The target is a DUF3088 family protein from Bacteroidota. Its site combines helix, strand and loop residues, and the binder is a nanobody. Computation, not measurement, supplies every structure here and every verdict on whether an edit strengthens, weakens or maintains binding.

Target sequence: MALKATIHKDRLFLLNPNFKDERLGAESQFYFCPFNAMLEGVLHYYPELKDKLDITYVDFPRPRKPIIHFLGEENQGTPVLVLPSGQEHSTQLPVQQYRENRFIHGSEGIAAYLAEKYGIALIHP

Starting nanobody: QVQLQESGGGLVQAGGSLRLSCAASGSLSRYPEAGWYRQAPGKQREFVAISLGTILNAAGSVKGRFTISRDNAKNTVYLQMNSLEPEDTAVYYCNVDNGRREYWGQGTQVTVSA

The predicted pose of the binder on its target:
């Protein structure tokens, strides 16, 4: 059995913009996800984060294999951040778990985690 | 955290109608996307219908016959199936998705006899 790679930095999965969603019609418009766009804005405001995070972009269609590798088939939503093993965090953060991997789904929870760990500004309520 | 339970399946003759319900254990207003999928024996699960924001749509093979709707006050998603054909025989699953997590029901069997 091959050993799985251990993540050493927070790994952030984001969704590429300008995707189609064929379920919405044969002449699908191009879309972007507002929740992923918010985190792109955070990375724009605080570009130093790009050196602190492992950022991986996925395309809209399922399966999203890079996410499945860590979080399984039922947790493929973006944006999602996978924490390094042993990372401490406040109990207020919406941390979930799949096997040995802890993660945060959603732009608001991720922004709160980034503020707590890396000292960027808090998301305005 | 939301649990979904489908109901309304059963045996029906071709040309008949069924209405499937998908009851959610929590507030559906938190899930902009809801949908129906189906899986026939030996086939992959396939898209049937979606509700996303103001958009309602159905797969080409069932368009005009199947209609998705939702009632957020009752936390229920519906699939109205008219003019049923034997090829519609499958286990039907509902799901909801808030852009972060998706949740699936356990499925309800629909069998359409000739």
């Amino acid at each position: 059995m091959a050993l799985k790679a251990t993540i050493h930095k927070d790994r952030l999965f984001l969704l590429n913009p300008n995707f189609k969603d064929e379920r919405l019609g044969a002449e699908s418009q191009f879309y972007f996800c507002p929740f992923n766009a918010m985190l792109e804005g955070v990375l724009h405001y605080y570009p130093e984060l790009k050196d602190k995070l492992d950022i991986t972009y996925v395309d809209f269609p399922r399966p999203r294999k890079p996410i499945i590798h860590f979080l399984g088939e039922e947790n493929q939503g973006t944006p999602v951040l996978v924490l390094p093993s042993g990372q401490e965090h406040s109990t207020q953060l919406p941390v979930q778990q799949y096997r040995e991997n802890r993660f945060i789904h959603g732009s608001e929870g991720i922004a709160a985690y980034l503020a707590e760990k890396y000292g960027i500004a808090l998301i305005h309520p | 955290q939301v649990q979904l339970q489908e109901s309304g399946g059963g045996l029906v003759q071709a040309g008949g109608s069924l209405r499937l319900s998908c009851a959610a254990s929590g507030s559906l207003s938190r899930y902009p996307e809801a949908g129906w999928y189906r899986q026939a024996p030996g086939k992959q699960r396939e898209f049937v219908a979606i509700s996303l924001g103001t958009i309602l749509n159905a797969a080409g093979s069932v368009k005009g016959r199947f209609t998705i709707s939702r009632d957020n006050a009752k936390n229920t998603v519906y699939l109205q199936m008219n003019s049923l054909e034997p090829e519609d025989t499958a286990v039907y699953y509902c799901n909801v998705d808030n852009g972060r997590r998706e949740y699936w029901g356990q499925g309800t069997q629909v069998t359409v006899s000739a």

Numbering is sequential along each chain. Initially, binder E33, Y37, F47, I50, L52, I55 and N57 gather around target R23 and L24, while CDR3 reaches target R62, G77, H105 and G106. Each trial edits the parent sequence, meaning the best nanobody so far.

## Trial 1: P32W+E102D

Q: Binder P32 in CDR1 has no lasting contact, while E102 in CDR3 forms a salt bridge with target R62. What does P32W+E102D do?

A: Little change is expected, and the parent sequence stays. W32 finds no steady partner, and D102 only grazes target H105. The pose shifts and target R62 loses both salt bridges, but new bonds from binder G99 and R100 to target S107 and E108 may compensate.

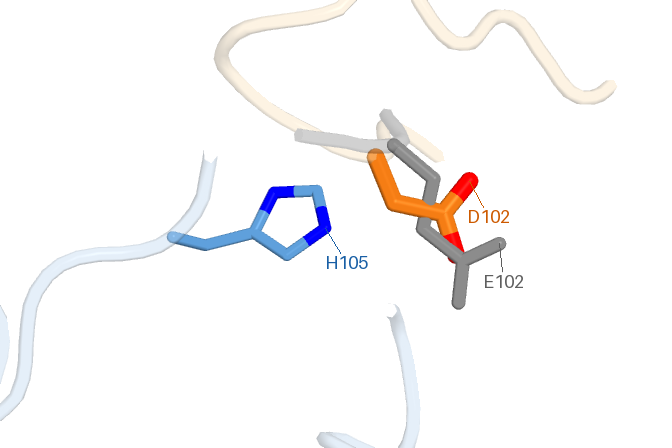
E102D near target H105, with the old binder overlaid on the new pose, the old side chain gray, the new orange and the target blue. In every panel, a dashed line is a polar contact in that particular model; the text follows the consensus of the predictions, so the two can differ.

## Trial 2: I50Y

Q: Binder I50 in CDR2 rests against target R23 and L24. How does I50Y fare?

A: It is expected to hurt and is dropped. No reliable pose emerges, perhaps because tyrosine's ring is too bulky for the space.

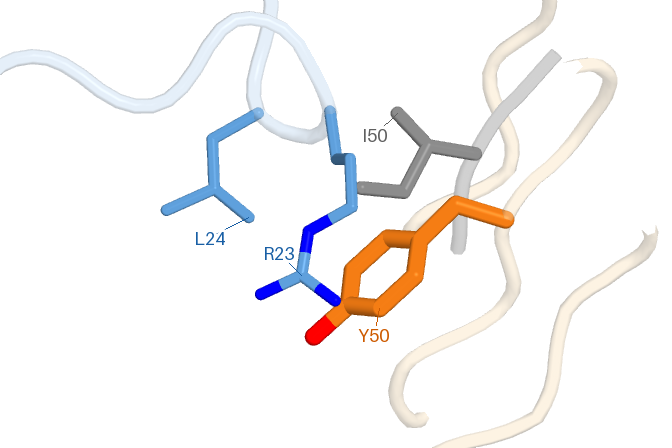
I50Y beside target R23 and L24.

## Trial 3: N57R+G99L

Q: Binder N57 in CDR2 hydrogen-bonds to the backbone of target R23, and G99 in CDR3 brushes target G77 and T78. What follows from N57R+G99L?

A: The pair is expected to hurt and is discarded. The binder's placement becomes uncertain. A lost hydrogen bond or a crowded loop could be responsible.

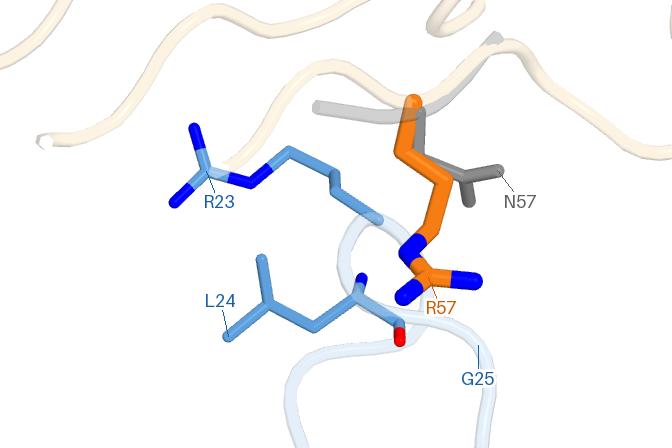
N57R with target R23, L24 and G25.

## Trial 4: I55P

Q: Binder I55 in CDR2 lies against target L24. What is the effect of I55P?

A: Expected to hurt badly, it is rejected. The model settles on no dependable pose. Proline restricts the backbone and lacks an amide hydrogen, so it may distort CDR2.

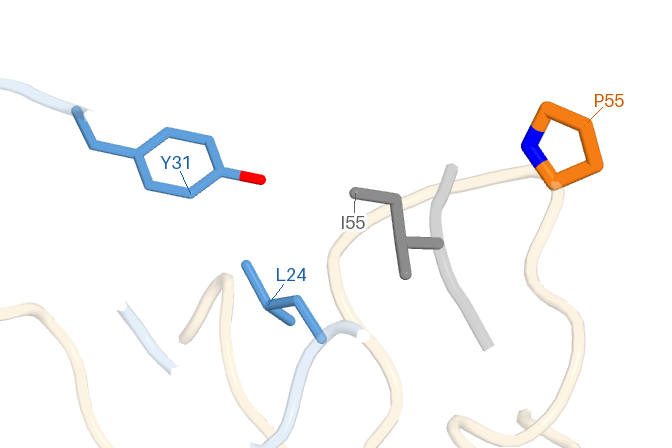
I55P laid onto the earlier pose, with target L24 and Y31.

## Trial 5: N57D

Q: Binder N57 offers a neutral amide to the backbone of target R23. What happens with the similarly sized N57D?

A: This edit is expected to hurt severely and is not kept. No convincing pose remains. Aspartate cannot donate a hydrogen bond, which may be what this backbone contact requires.

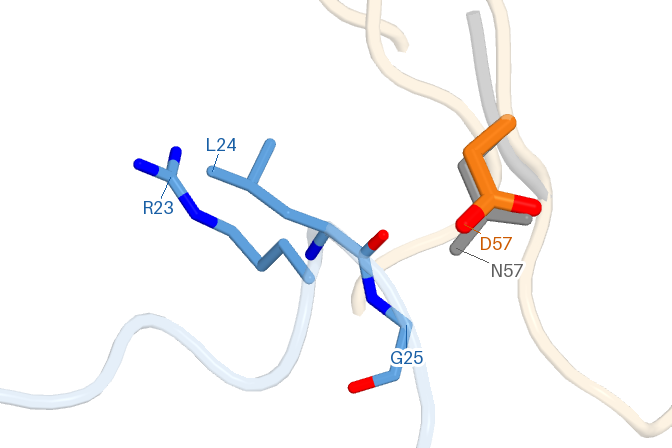
N57D laid onto the earlier pose, with target R23, L24 and G25.

## Trial 6: N57I

Q: Binder N57 bonds to target R23, next to the hydrophobic L24. How does the nonpolar N57I compare?

A: It is expected to hurt greatly, so N57 stays. The pose is again unresolved. Together, the arginine, aspartate and isoleucine variants suggest a need for a short, neutral hydrogen-bond donor.

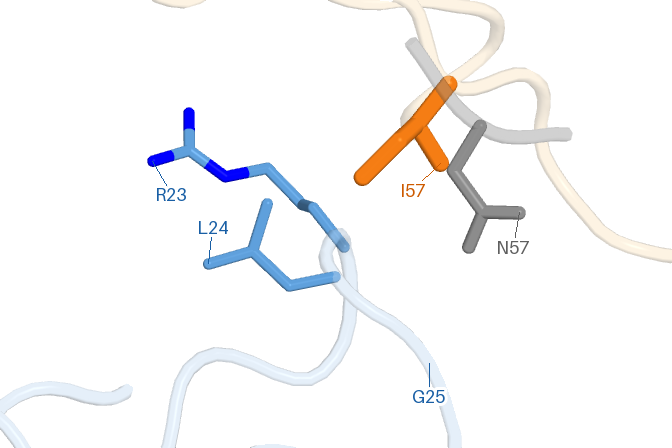
N57I near target R23, L24 and G25.

## Trial 7: D97Y

Q: Binder D97 in CDR3 makes a salt bridge with target R62. What comes of D97Y?

A: It is expected to make little difference, and the parent sequence stands. Y97 just reaches target T78. The old bridge seems dispensable, possibly because binder E102 also pairs with target R62.

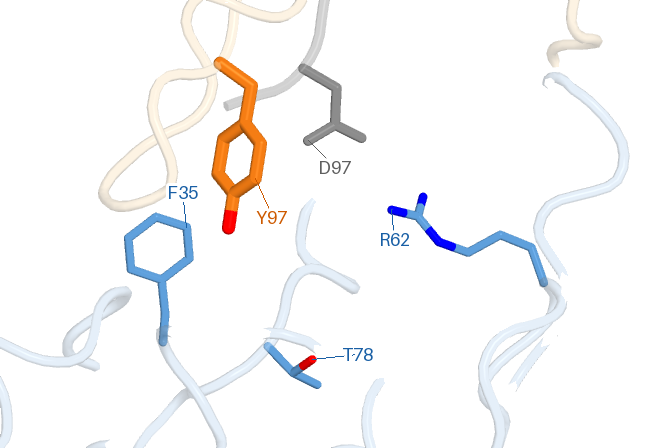
D97Y among target F35, R62 and T78.

## Trial 8: E33D+G99R

Q: Binder E33 in CDR1 forms a salt bridge with target R23, while binder G99 skims target G77 and T78. What about E33D+G99R?

A: Together they are expected to hurt, and neither is retained. No trustworthy pose is found. The shorter acid may fall short of target R23, or arginine may crowd CDR3.

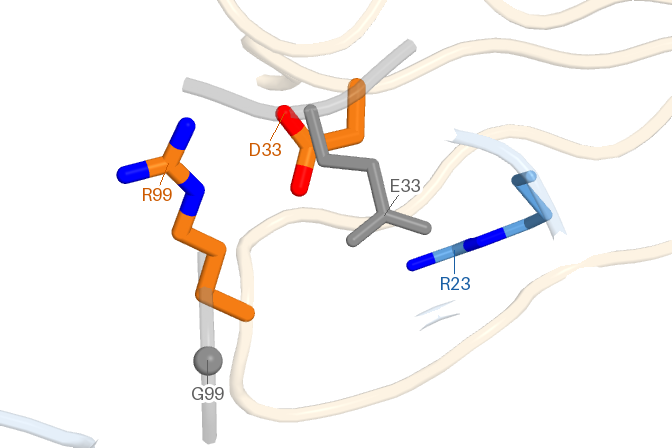
E33D+G99R with target R23.

## Trial 9: G99S

Q: Binder G99 has only faint contact with target G77 and T78. What does G99S do?

A: Binding is expected to hold steady, and G99 stays. Serine settles against target F35, so a small side chain apparently fits without adding much.

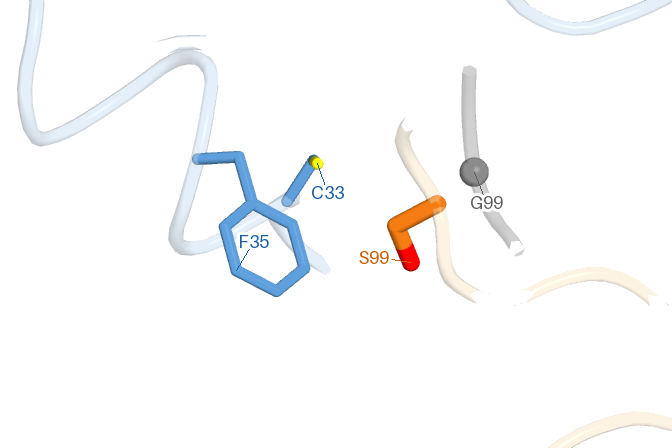
G99S near target C33 and F35.

## Trial 10: L52T

Q: Binder L52 in CDR2 leans on target L24. How does the smaller, more polar L52T fare?

A: The expected effect is neutral, leaving the parent sequence in place. T52 only grazes target L24. CDR3 loses some contacts with target R62 and H105, perhaps offset by a new salt bridge from binder R100 to target E108.

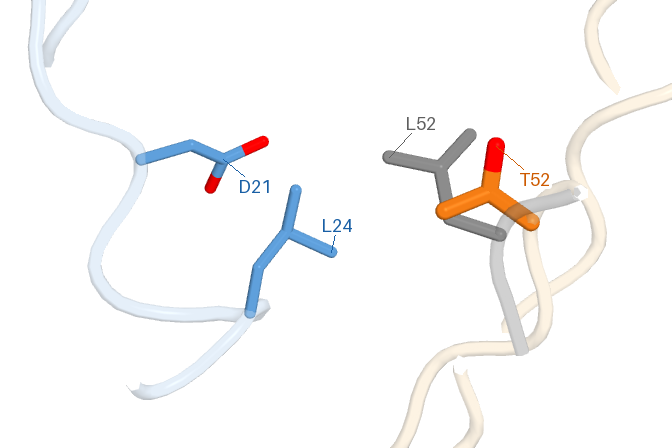
L52T with target D21 and L24.

## Trial 11: R101G

Q: Binder R101 in CDR3 lightly touches target Q96 and H105. What follows from R101G?

A: It is expected to help and enters the parent sequence. G101 merely brushes target H105, but the pose shifts. Binder R45 and W104 bond with target E74, and binder R100 trades target H105 for a salt bridge with E108. Binder D97 loses its bridge. Removing a bulky, little-used side chain may let the loop resettle.

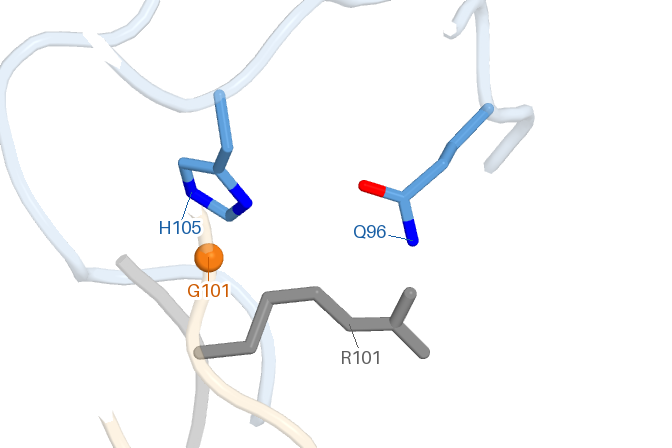
R101G beside target Q96 and H105.

## Trial 12: N98G

Q: Binder N98 in CDR3 scarcely meets target F35. What is the effect of N98G?

A: This edit is expected to help greatly and is carried forward. G98 itself still only grazes target F35. However, binder P32 now lies against that ring, binder Q1 meets target P94, and binder G99 gains a backbone hydrogen bond with target E108, although binder W104 leaves target E74. Glycine probably permits a better-fitting loop shape.

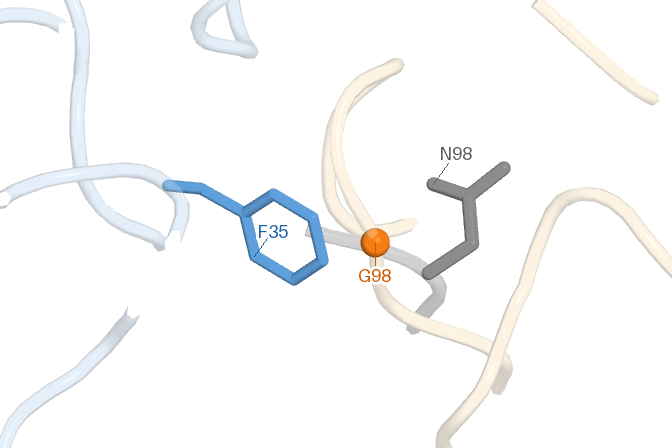
N98G next to target F35.

## Trial 13: G98D+E102G

Q: Binder G98 brushes target F35, while binder E102 pairs with target R62 and rests on G77. What does G98D+E102G do?

A: The combination is expected to hurt badly and is discarded. D98 and G102 only skim target F35 and H105, respectively. The salt bridge disappears, as do the packing of binder Q1 and P32 and the bond from binder G99 to target S107. Lost flexibility at 98, lost charge at 102, or both could explain it.

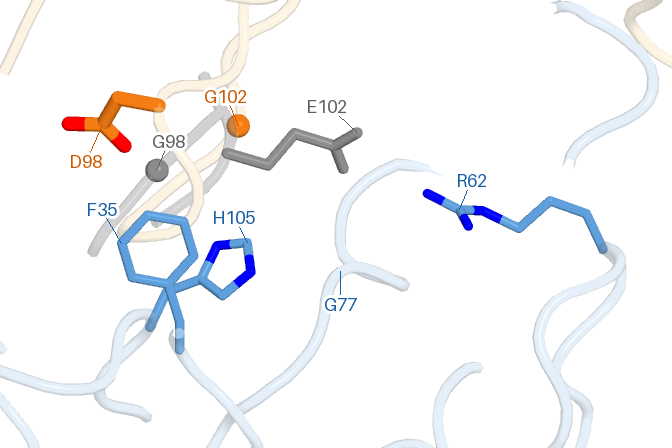
G98D+E102G with target F35, R62, G77 and H105.

## Trial 14: R100Q+Y103Q

Q: In CDR3, binder R100 forms a salt bridge with target E108, and binder Y103 grazes target Q96. How does R100Q+Y103Q fare?

A: The pair is expected to help, and both edits join the parent sequence. Q100 lightly touches target H105, G106 and E108, while Q103 brushes target Q96. These contacts do not explain the gain, and neither edit can be credited alone.

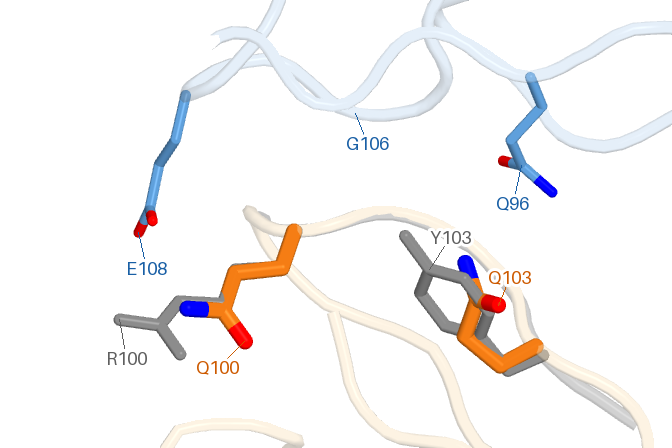
R100Q+Y103Q with target Q96, G106 and E108.

## Trial 15: I55V

Q: Binder I55 now has only slight contact with target L24. What happens with I55V?

A: No real change is expected, so I55 remains. Valine nestles against target L24. Unlike proline, it probably preserves the local backbone while staying branched and hydrophobic.

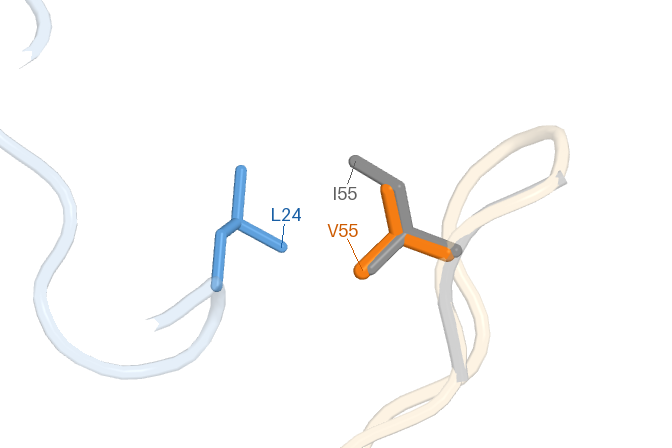
I55V beside target L24.

## Trial 16: N57E+E102V

Q: Binder N57 bonds to the backbone of target R23, and binder E102 engages target R62 and G77. What comes of N57E+E102V?

A: Expected to hurt severely, the pair is dropped. E57 lies against target L24, V102 just reaches target H105, and binder Q1 leaves target P94. Losing the hydrogen bond and the salt bridge is the likely cause, though their shares are unknown.

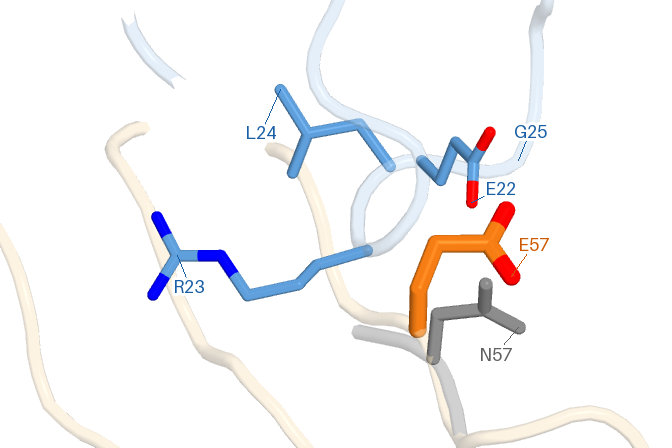
N57E with target E22, R23, L24 and G25.

## The resulting design

The best design carries N98G+R100Q+R101G+Y103Q. It has a confidently modelled interface and is predicted to bind far better than the start.

Final sequence: QVQLQESGGGLVQAGGSLRLSCAASGSLSRYPEAGWYRQAPGKQREFVAISLGTILNAAGSVKGRFTISRDNAKNTVYLQMNSLEPEDTAVYYCNVDGGQGEQWGQGTQVTVSA

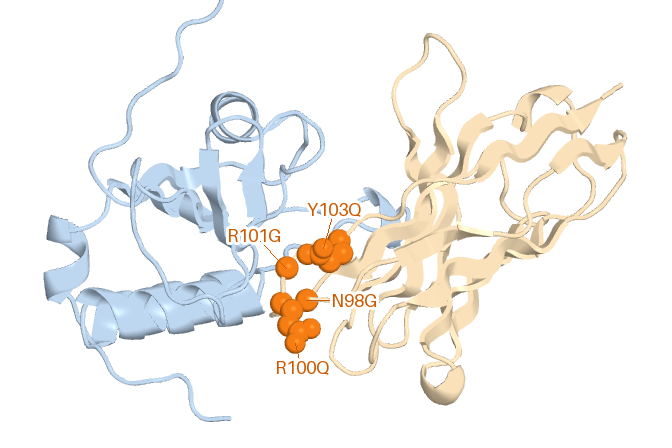
The final complex, with the target pale blue, the binder pale orange and the changed side chains as orange spheres.

## What this target wants

The predictions favor surrounding target R23 with binder E33 for a salt bridge, Y37 and N57 for hydrogen bonds, and F47 and I50 for packing. Binder I50 and L52 cover target L24, where threonine at binder position 52 or valine at 55 is tolerated.

In CDR3, they favor glycine at 98 and 101, a small residue at 99 whose backbone bonds to target S107 and E108, and glutamines at 100 and 103, tested only together. An acid seems preferable at 102, where glutamate pairs with target R62, though this position is never edited alone. Binder R30 and R45 add salt bridges with target E108 and E74, while binder Q1 and P32 rest on target P94 and F35.

The predictions argue against replacing binder N57, or placing tyrosine at 50 or proline at 55. Paired edits also cast doubt on large residues at 99 and on aspartate at 33 or 98.